The target is a DUF4298 domain-containing protein from Lachnospiraceae.

Target sequence: MKNRFKNRLAAESVPQRIYQMEAILDAAVQKMDALEKKIGEYKEYQAKIAELEAYYTSQQWKEDFAMDEEGKLPTRLKRGVLSEDGIYNMLERNKELMNRIGK

Starting minibinder sequence: MEEALREVERLVRLAEYLVRVYPDEDAYFVLKRIRRLMRRVEDAVRENPGLLRDPRFRALAARFRDLYEEVVRRVERLRA

Predicted complex (target, then binder):
């Protein structure tokens, strides 16, 4: 019996249940810490989202939208911000996410 | 069909947003945007004709028509 513990069963001297639960605890704490950091960063990003909404309702957006309609923008320019509803859909999704975060 | 109904509701909510956030002086631009959204609602009906019989769609369409008529009234005031 002692030789089996020494050679191939050394891990069995530690209750496997406790080892597995400790790993879950460690991972849970790591996931909670990462989530809290991301929530804080996202809350700080709200100022940039507000800037984007201000652009969407601005005279500048109207002019940029017209340039896109006239084909005056480079073909390779990513311009989802000039779509009919791209910014609006993001604003609505942001509202839902902030509600889920809990203010 | 439920996806089509959700899209129509999203378009109506966008139309309500546009009417709310733009001043009356921008009514022509808002009307242009509303007409574009109207075509997207028409496309949704074309792909899912059963929407016309759904009471939820009928309520959304009535809301959209009211918004359209309000914007038309704003345009008429600008031209007067």
């Amino acid at each position: 019996m002692k030789n089996r513990f020494k050679n191939r069963l050394a891990a069995e001297s530690v209750p496997q249940r406790i080892y597995q639960m400790e790993a879950i605890l460690d991972a849970a704490v790591q996931k909670m810490d990462a989530l809290e950091k991301k929530i804080g960063e996202y809350k700080e990003y709200q100022a940039k989202i507000a800037e984007l909404e201000a652009y969407y309702t601005s005279q500048q957006w109207k002019e940029d939208f017209a340039m896109d309609e006239e084909g005056k923008l480079p073909t390779r320019l990513k311009r989802g911000v000039l779509s009919e509803d791209g910014i609006y859909n993001m604003l609505e999704r942001n509202k839902e996410l902030m509600n889920r975060i809990g203010k | 069909m439920e996806e089509a109904l959700r899209e129509v509701e999203r378009l109506v909510r966008l139309a309500e947003y546009l009417v709310r956030v733009y001043p009356d002086e921008d009514a022509y631009f808002v009307l242009k945007r509303i007409r574009r959204l109207m075509r997207r609602v028409e496309d949704a009906v074309r792909e899912n004709p059963g929407l016309l019989r759904d009471p939820r769609f009928r309520a959304l369409a009535a809301r959209f028509r009211d918004l359209y008529e309000e914007v038309v009234r704003r345009v008429e005031r600008l031209r007067a």

Every structure and binding outcome here is a computational prediction, and none comes from an experiment.

Trial 1. Is the R10E/Y17F/Y22P variant predicted to bind the target less well than the starting design?

Result: Yes, far less well, so the start remains the working design. Binder Y17 loses the hydroxyl that hydrogen-bonds to target E53, and proline cannot reproduce binder Y22's bond to the backbone of target Y56. Either loss may matter more than changing binder R10, which only grazes the target, but the variant cannot be placed reliably.

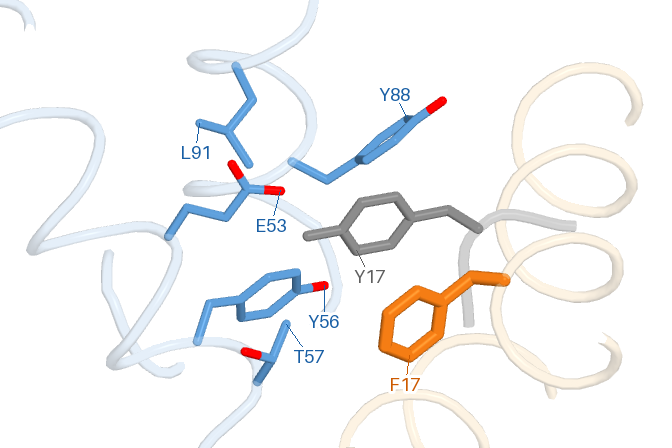
Y17F is overlaid on the earlier pose, with the old side chain gray, the new one orange and target E53, Y56, T57 and Y88 blue. Throughout, dashed lines are the polar contacts of just the one model drawn; a bond that most other predictions lack is treated as absent in the text.

Trial 2. Hypothetically, would L14Y/R36L/R40Y make this binder worse at binding the target or better?

Result: Worse, by prediction. In the working design, binder L14 rests against target D85 and Y88, while binder R36 and R40 form salt bridges with target E69 and D85, respectively. The new contacts are uncertain, but removing two positive charges opposite an acidic patch is a plausible cost.

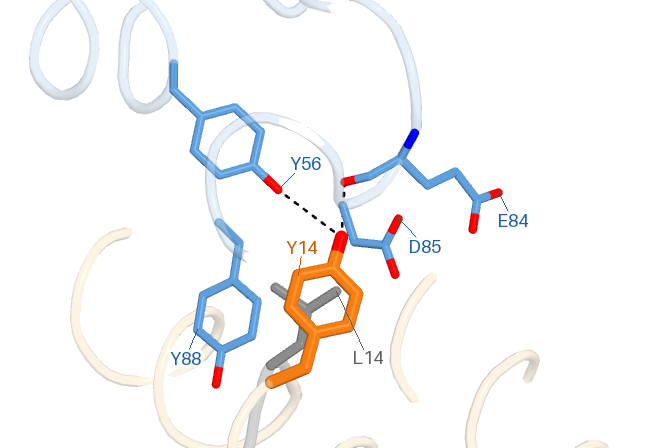
L14Y is shown with target Y56, E84, D85 and Y88.

Trial 3. Which better describes the Y22W/R33I variant: a stronger predicted binder than the working design, or a weaker one?

Result: A stronger one, and both replacements are kept. In the binder's loop, W22 gives up tyrosine's backbone hydrogen bond and lies against target T57 and S58. On helix 2, I33 trades arginine's polar bonds with target Y56 and E84 for contact with target F65, which binder F29 now reaches too. Better nonpolar packing may outweigh the lost bonds, though neither replacement can be credited alone.

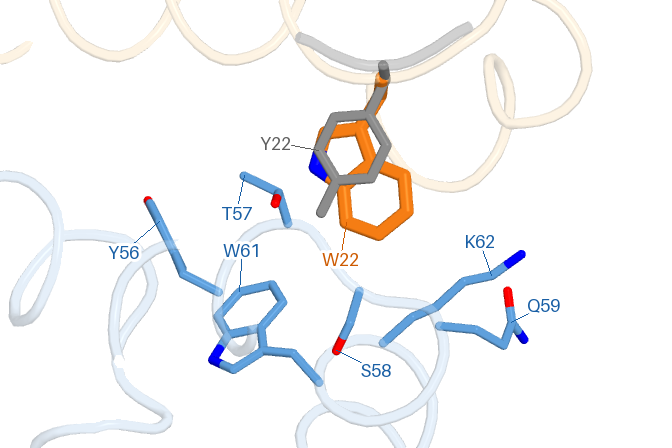
Y22W is shown with target Y56, T57, S58 and K62.

Trial 4. Is K32D/R36H/L37F expected to bind less well than the working design?

Result: Yes, far less well, and no dependable bound structure emerges. Binder K32 and R36 both pair with target E69, and R36 also with target E84, which binder L37 only brushes. Aspartate reverses one charge and histidine largely removes the other, probably spoiling the match to these acids. The bulkier phenylalanine's share is unknown.

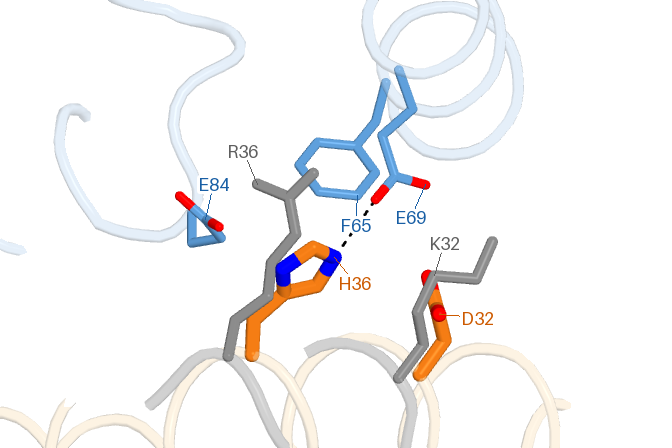
R36H and K32D appear with target F65, E69 and E84.

Trial 5. Would K32Y/I33M make predicted binding worse or better?

Result: Neither to any clear degree, and the working design stands. Binder Y32 replaces a salt bridge to target E69 with a hydrogen bond and packing. Binder M33 reaches target W61 and E84 as well as F65, while binder F29 loses its contact with that phenylalanine. These gains and losses may roughly cancel.

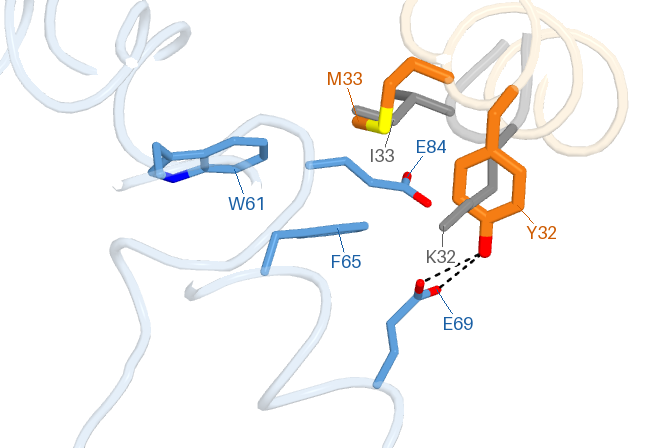
I33M and K32Y appear with target W61, F65, E69 and E84.

Trial 6. Is L14F/R36Y modelled as a stronger binder than the working design, or a weaker one?

Result: A much weaker one. On helix 1, binder F14 adds contacts with target Y56 and E84, but binder Y36 loses arginine's salt bridges to target E69 and E84. Binder R40 also loses its bridge to target E84. Extra aromatic bulk seems a poor exchange for charge pairing here, and it may also displace neighbouring side chains.

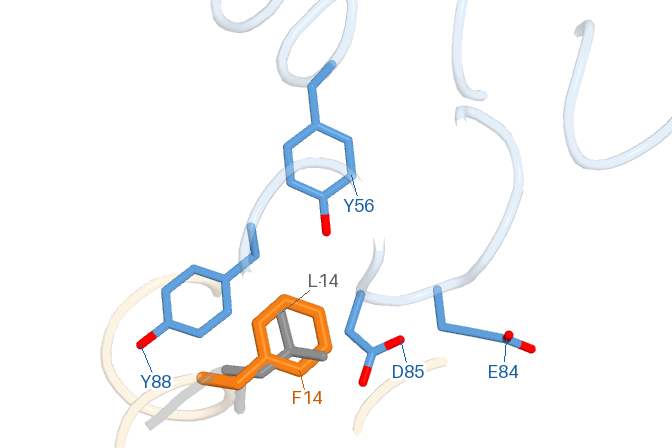
L14F is drawn with target Y56, E84, D85 and Y88.

Trial 7. Is Y17L/F29Q predicted to bind less well than the working design?

Result: Yes, by a wide margin. Binder Y17 hydrogen-bonds to target E53 and sits against Y56, T57 and Y88, while binder F29 covers target W61, K62 and F65. The variant's placement is unresolved, but leucine cannot make that bond, and neither new side chain offers a broad ring to the target's aromatic residues.

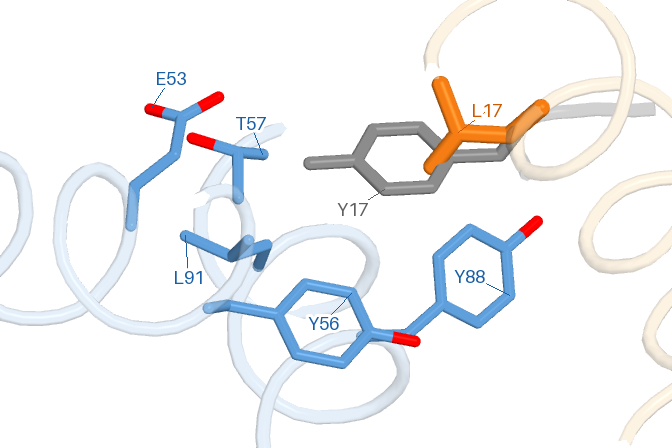
Y17L is drawn with target E53, Y56, T57 and Y88.

Trial 8. Would L14N/Y28E be expected to make binding worse or better?

Result: Better, and both replacements join the working design. Binder N14 keeps leucine's contacts with target D85 and Y88 and adds a hydrogen bond to target Y56. Nearby, binder R13 and L18 settle against target Y88 and Y56, respectively. A small amide plausibly suits this partly polar site. Binder position 28 makes no lasting contact before or after, though an indirect contribution remains possible.

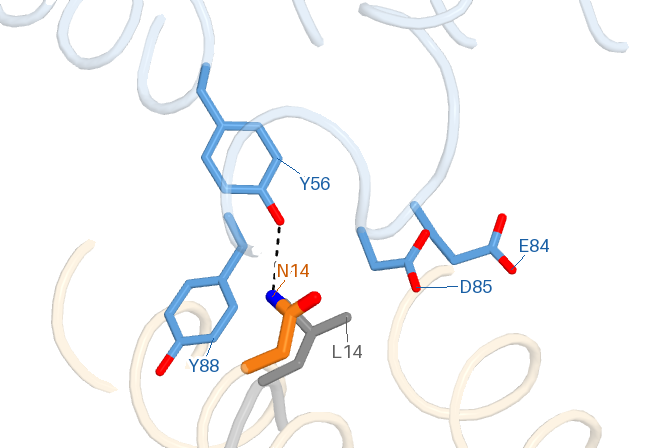
L14N is shown with target Y56, E84, D85 and Y88.

Trial 9. Which describes R36F/L37I in the predictions: a stronger binder than the working design, or a weaker one?

Result: A weaker one. Binder F36 still lies against target F65 and E84, and binder I37 touches target E84 as leucine does. The salt bridge from position 36 to target E69 disappears, which is the likeliest cost, despite a new hydrogen bond from binder N14 to the backbone of target E84.

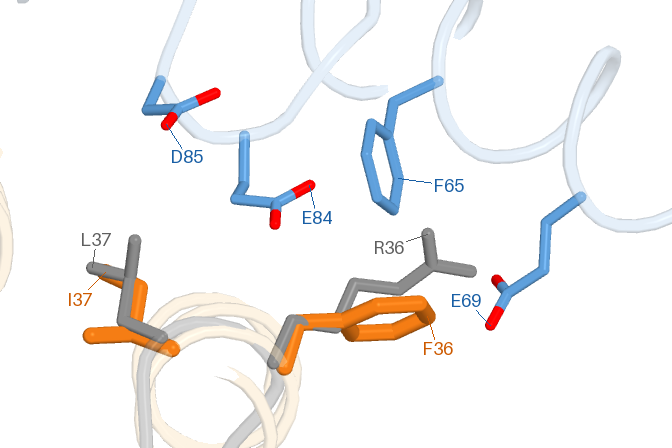
R36F and L37I appear with target F65, E69, E84 and D85.

Trial 10. Is D43E/L52E computed to bind less well than the working design?

Result: No, about as well, and the replacements are not kept. Binder position 43 on helix 2 and position 52 on helix 3 have no consistent contact with the target in either version, which fits the lack of change.

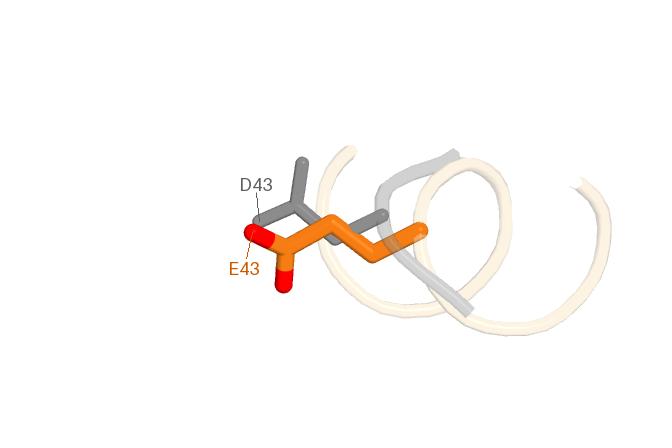
D43E is shown with no target residue near enough to draw.

Trial 11. Hypothetically, would F29Q/R36K make binding worse or better?

Result: Far worse, as modelled. Binder Q29 retains contact with target K62 but loses W61 and F65. Binder K36 preserves the salt bridge to target E69 and contact with F65, though it no longer reaches E84. The lost aromatic packing looks the larger change, but the two effects are not separated.

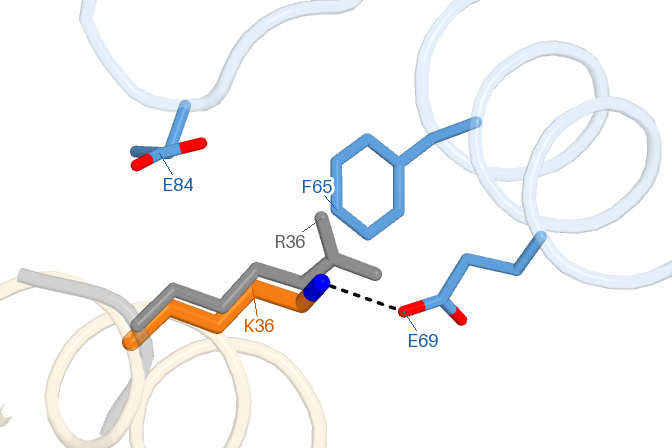
R36K is drawn with target F65, E69 and E84.

Trial 12. Is R13K/F29I/R40Q a stronger predicted binder than the working design, or a weaker one?

Result: A much weaker one. Binder K13 stays against target Y88 without the earlier backbone hydrogen bond, and binder Q40 turns salt bridges with target E84 and D85 into hydrogen bonds. Binder I29 misses target W61, suggesting that a branched nonpolar side chain cannot stand in for the flat ring. All three could contribute.

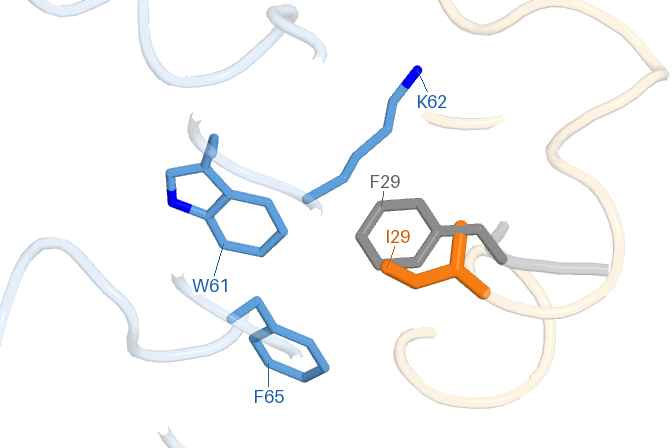
F29I is shown with target W61, K62 and F65.

Trial 13. Is R13K/F29M expected to bind less well than the working design?

Result: Yes, far less well, even with binder R40 intact. Binder K13 again lacks the backbone bond with target Y88, and binder M29 touches target K62 and F65 but not W61. Binder W22 picks up target W61, apparently without compensating. The pattern points toward phenylalanine at position 29, although the lysine may share the blame.

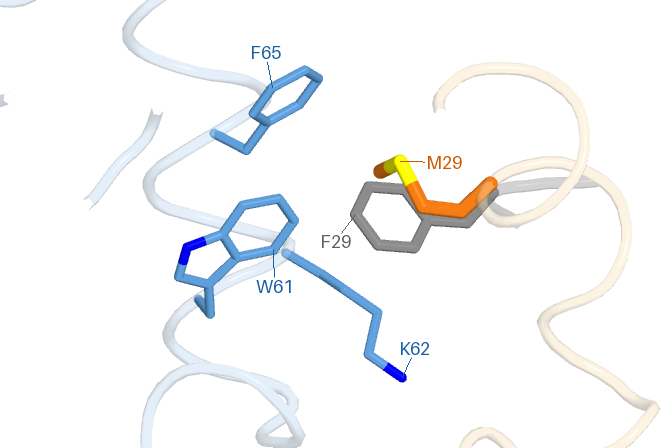
F29M is shown with target W61, K62 and F65.

Trial 14. Would R13V/L18T make computed binding worse or better?

Result: Far worse. Binder R13 and L18 lean on target Y88 and Y56, respectively, whereas the shorter V13 and T18 scarcely reach them. Looser coverage of these tyrosines is a likely cause. Both new residues also branch close to the backbone, which could make helix 1 less stable.

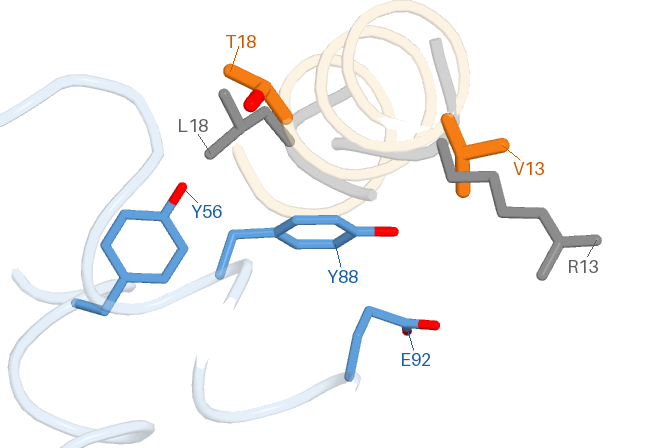
R13V and L18T appear with target Y56, Y88 and E92.

Trial 15. Which better describes R13H/Y17L/I33Y: a stronger predicted binder than the working design, or a weaker one?

Result: A far weaker one, with no trustworthy picture of the complex. The replacements alter two binder residues that meet target Y88 and remove the hydrogen bond to target E53. Tyrosine may also crowd the space that binder I33 fills among target W61, F65 and E84.

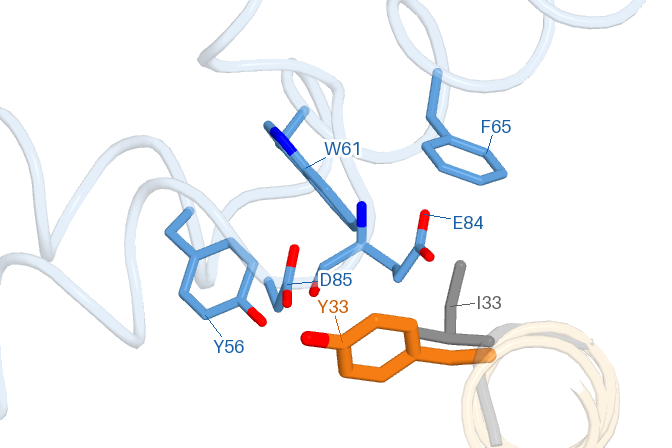
I33Y is overlaid on the earlier pose with target Y56, W61, F65 and E84.

Trial 16. Is D26L/R40I predicted to bind less well than the working design?

Result: Yes, less well. D26 in the binder's loop pairs with target K62, and binder R40 with target E84 and D85. Their nonpolar replacements merely skim target Q59 and D85, respectively, so salt bridges appear to be surrendered for very little packing.

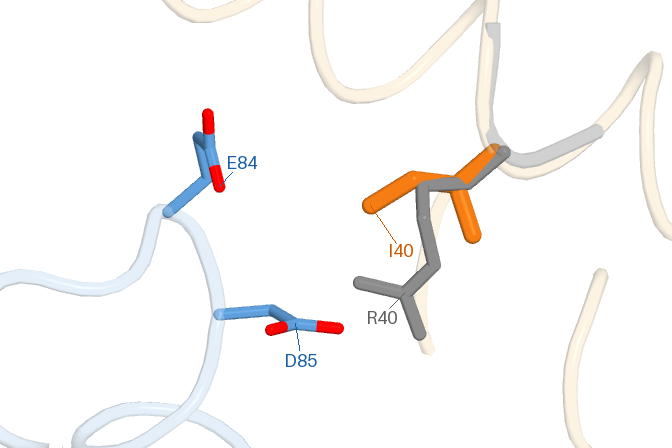
R40I is drawn with target E84 and D85.

Trial 17. Would R13M/V21E make modelled binding worse or better?

Result: Neither; it stays about level, and the working design is unchanged. Binder M13 loses the backbone hydrogen bond but still lies along target Y88, while binder E21 keeps little of valine's contact with target T57. Position 13 therefore seems able to do without that bond or a positive charge, which casts more suspicion on the F29 replacements in trials 12 and 13.

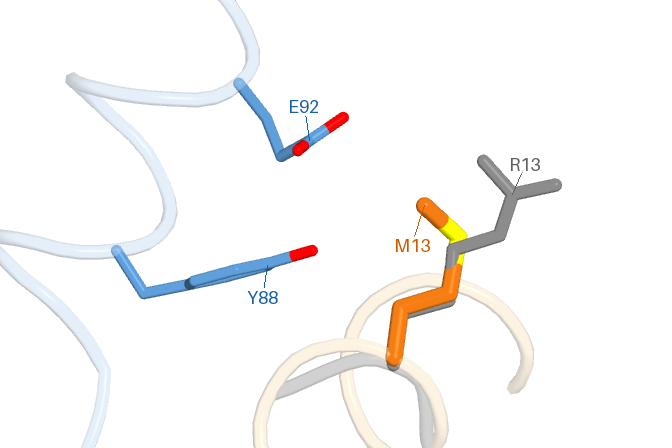
R13M is drawn with target Y88 and E92.

Trial 18. Is R10I/R36K/R40N expected to be a stronger binder than the working design, or a weaker one?

Result: A stronger one, and all three replacements are carried forward. Binder I10 nestles against target Y88 and E92, where arginine makes only glancing contact with the surface. Binder K36 preserves the salt bridge to target E69 and the packing on F65 and E84, while binder N40 hydrogen-bonds to target E84 and D85 in place of salt bridges. The gain may come from adding packing while still satisfying the acids, but no replacement is tested alone.

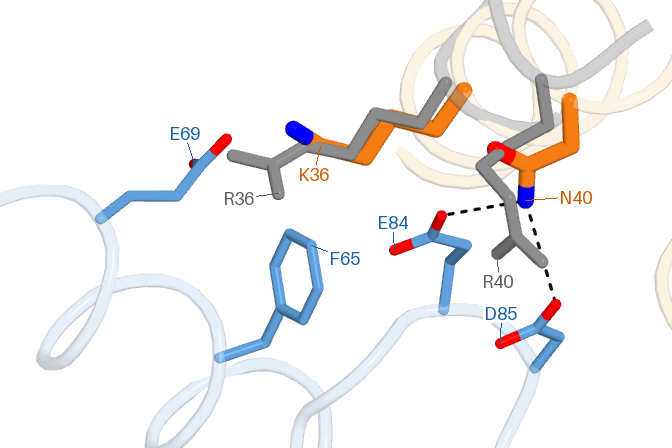
R36K and R40N appear with target F65, E69, E84 and D85.

Trial 19. Is I10Y/R13A/F29A predicted to bind less well than the working design?

Result: Yes, far less well. Alanine is too short to replace binder R13, which now touches target Y88 and pairs with target E92, or binder F29, which rests on target W61 and K62. Tyrosine may also fit poorly in place of binder I10, though the variant's bound arrangement is too uncertain to tell.

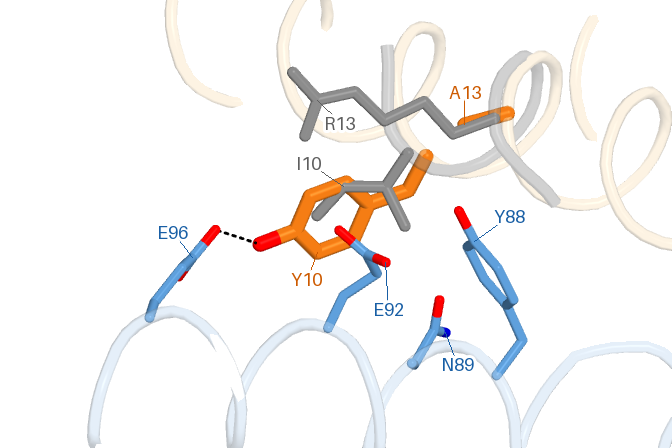
I10Y and R13A appear with target Y88, N89, E92 and E96.

The best design overall comes from trial 18 and carries R10I/L14N/Y22W/Y28E/R33I/R36K/R40N. It is predicted to bind far better than the start, and its interface is modelled with confidence.

Final sequence: MEEALREVEILVRNAEYLVRVWPDEDAEFVLKIIRKLMRNVEDAVRENPGLLRDPRFRALAARFRDLYEEVVRRVERLRA

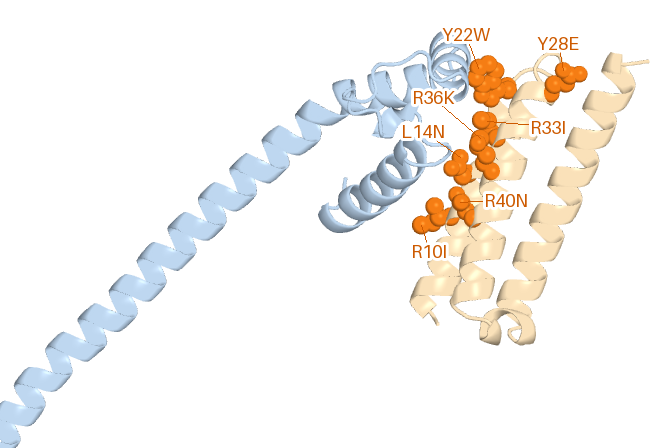
The final complex shows the target in pale blue, the binder in pale orange and the side chains that differ from the start as orange spheres.

The predictions favor a binder that covers this target's aromatic residues and offers polar partners to the charges around them. Because replacements come in groups, the preferences at single positions are inferences. On binder helix 1, they favor a nonpolar I10 and a long side chain at 13 against target Y88, with N14 hydrogen-bonding to target Y56 and L18 resting on it. Binder Y17 spans both tyrosines and bonds to target E53.

In the binder's loop, they favor W22 over target T57, S58 and K62, with an acidic D26 paired to that lysine. On binder helix 2, they favor the ring of F29 on target W61 and a moderately sized nonpolar residue such as I33 against target W61 and F65. Target E69 is best met by a positive charge at binder position 36 and a charged or hydrogen-bonding partner at 32, and target E84 and D85 by asparagine or arginine at binder position 40.

The predictions disfavor variants that replace binder Y17 or F29, shorten positions 13 and 18, put a large ring at 14, remove the charge at 36, or make 26 and 40 nonpolar. Changes at binder positions 43 and 52, off the interface, bring no clear predicted benefit.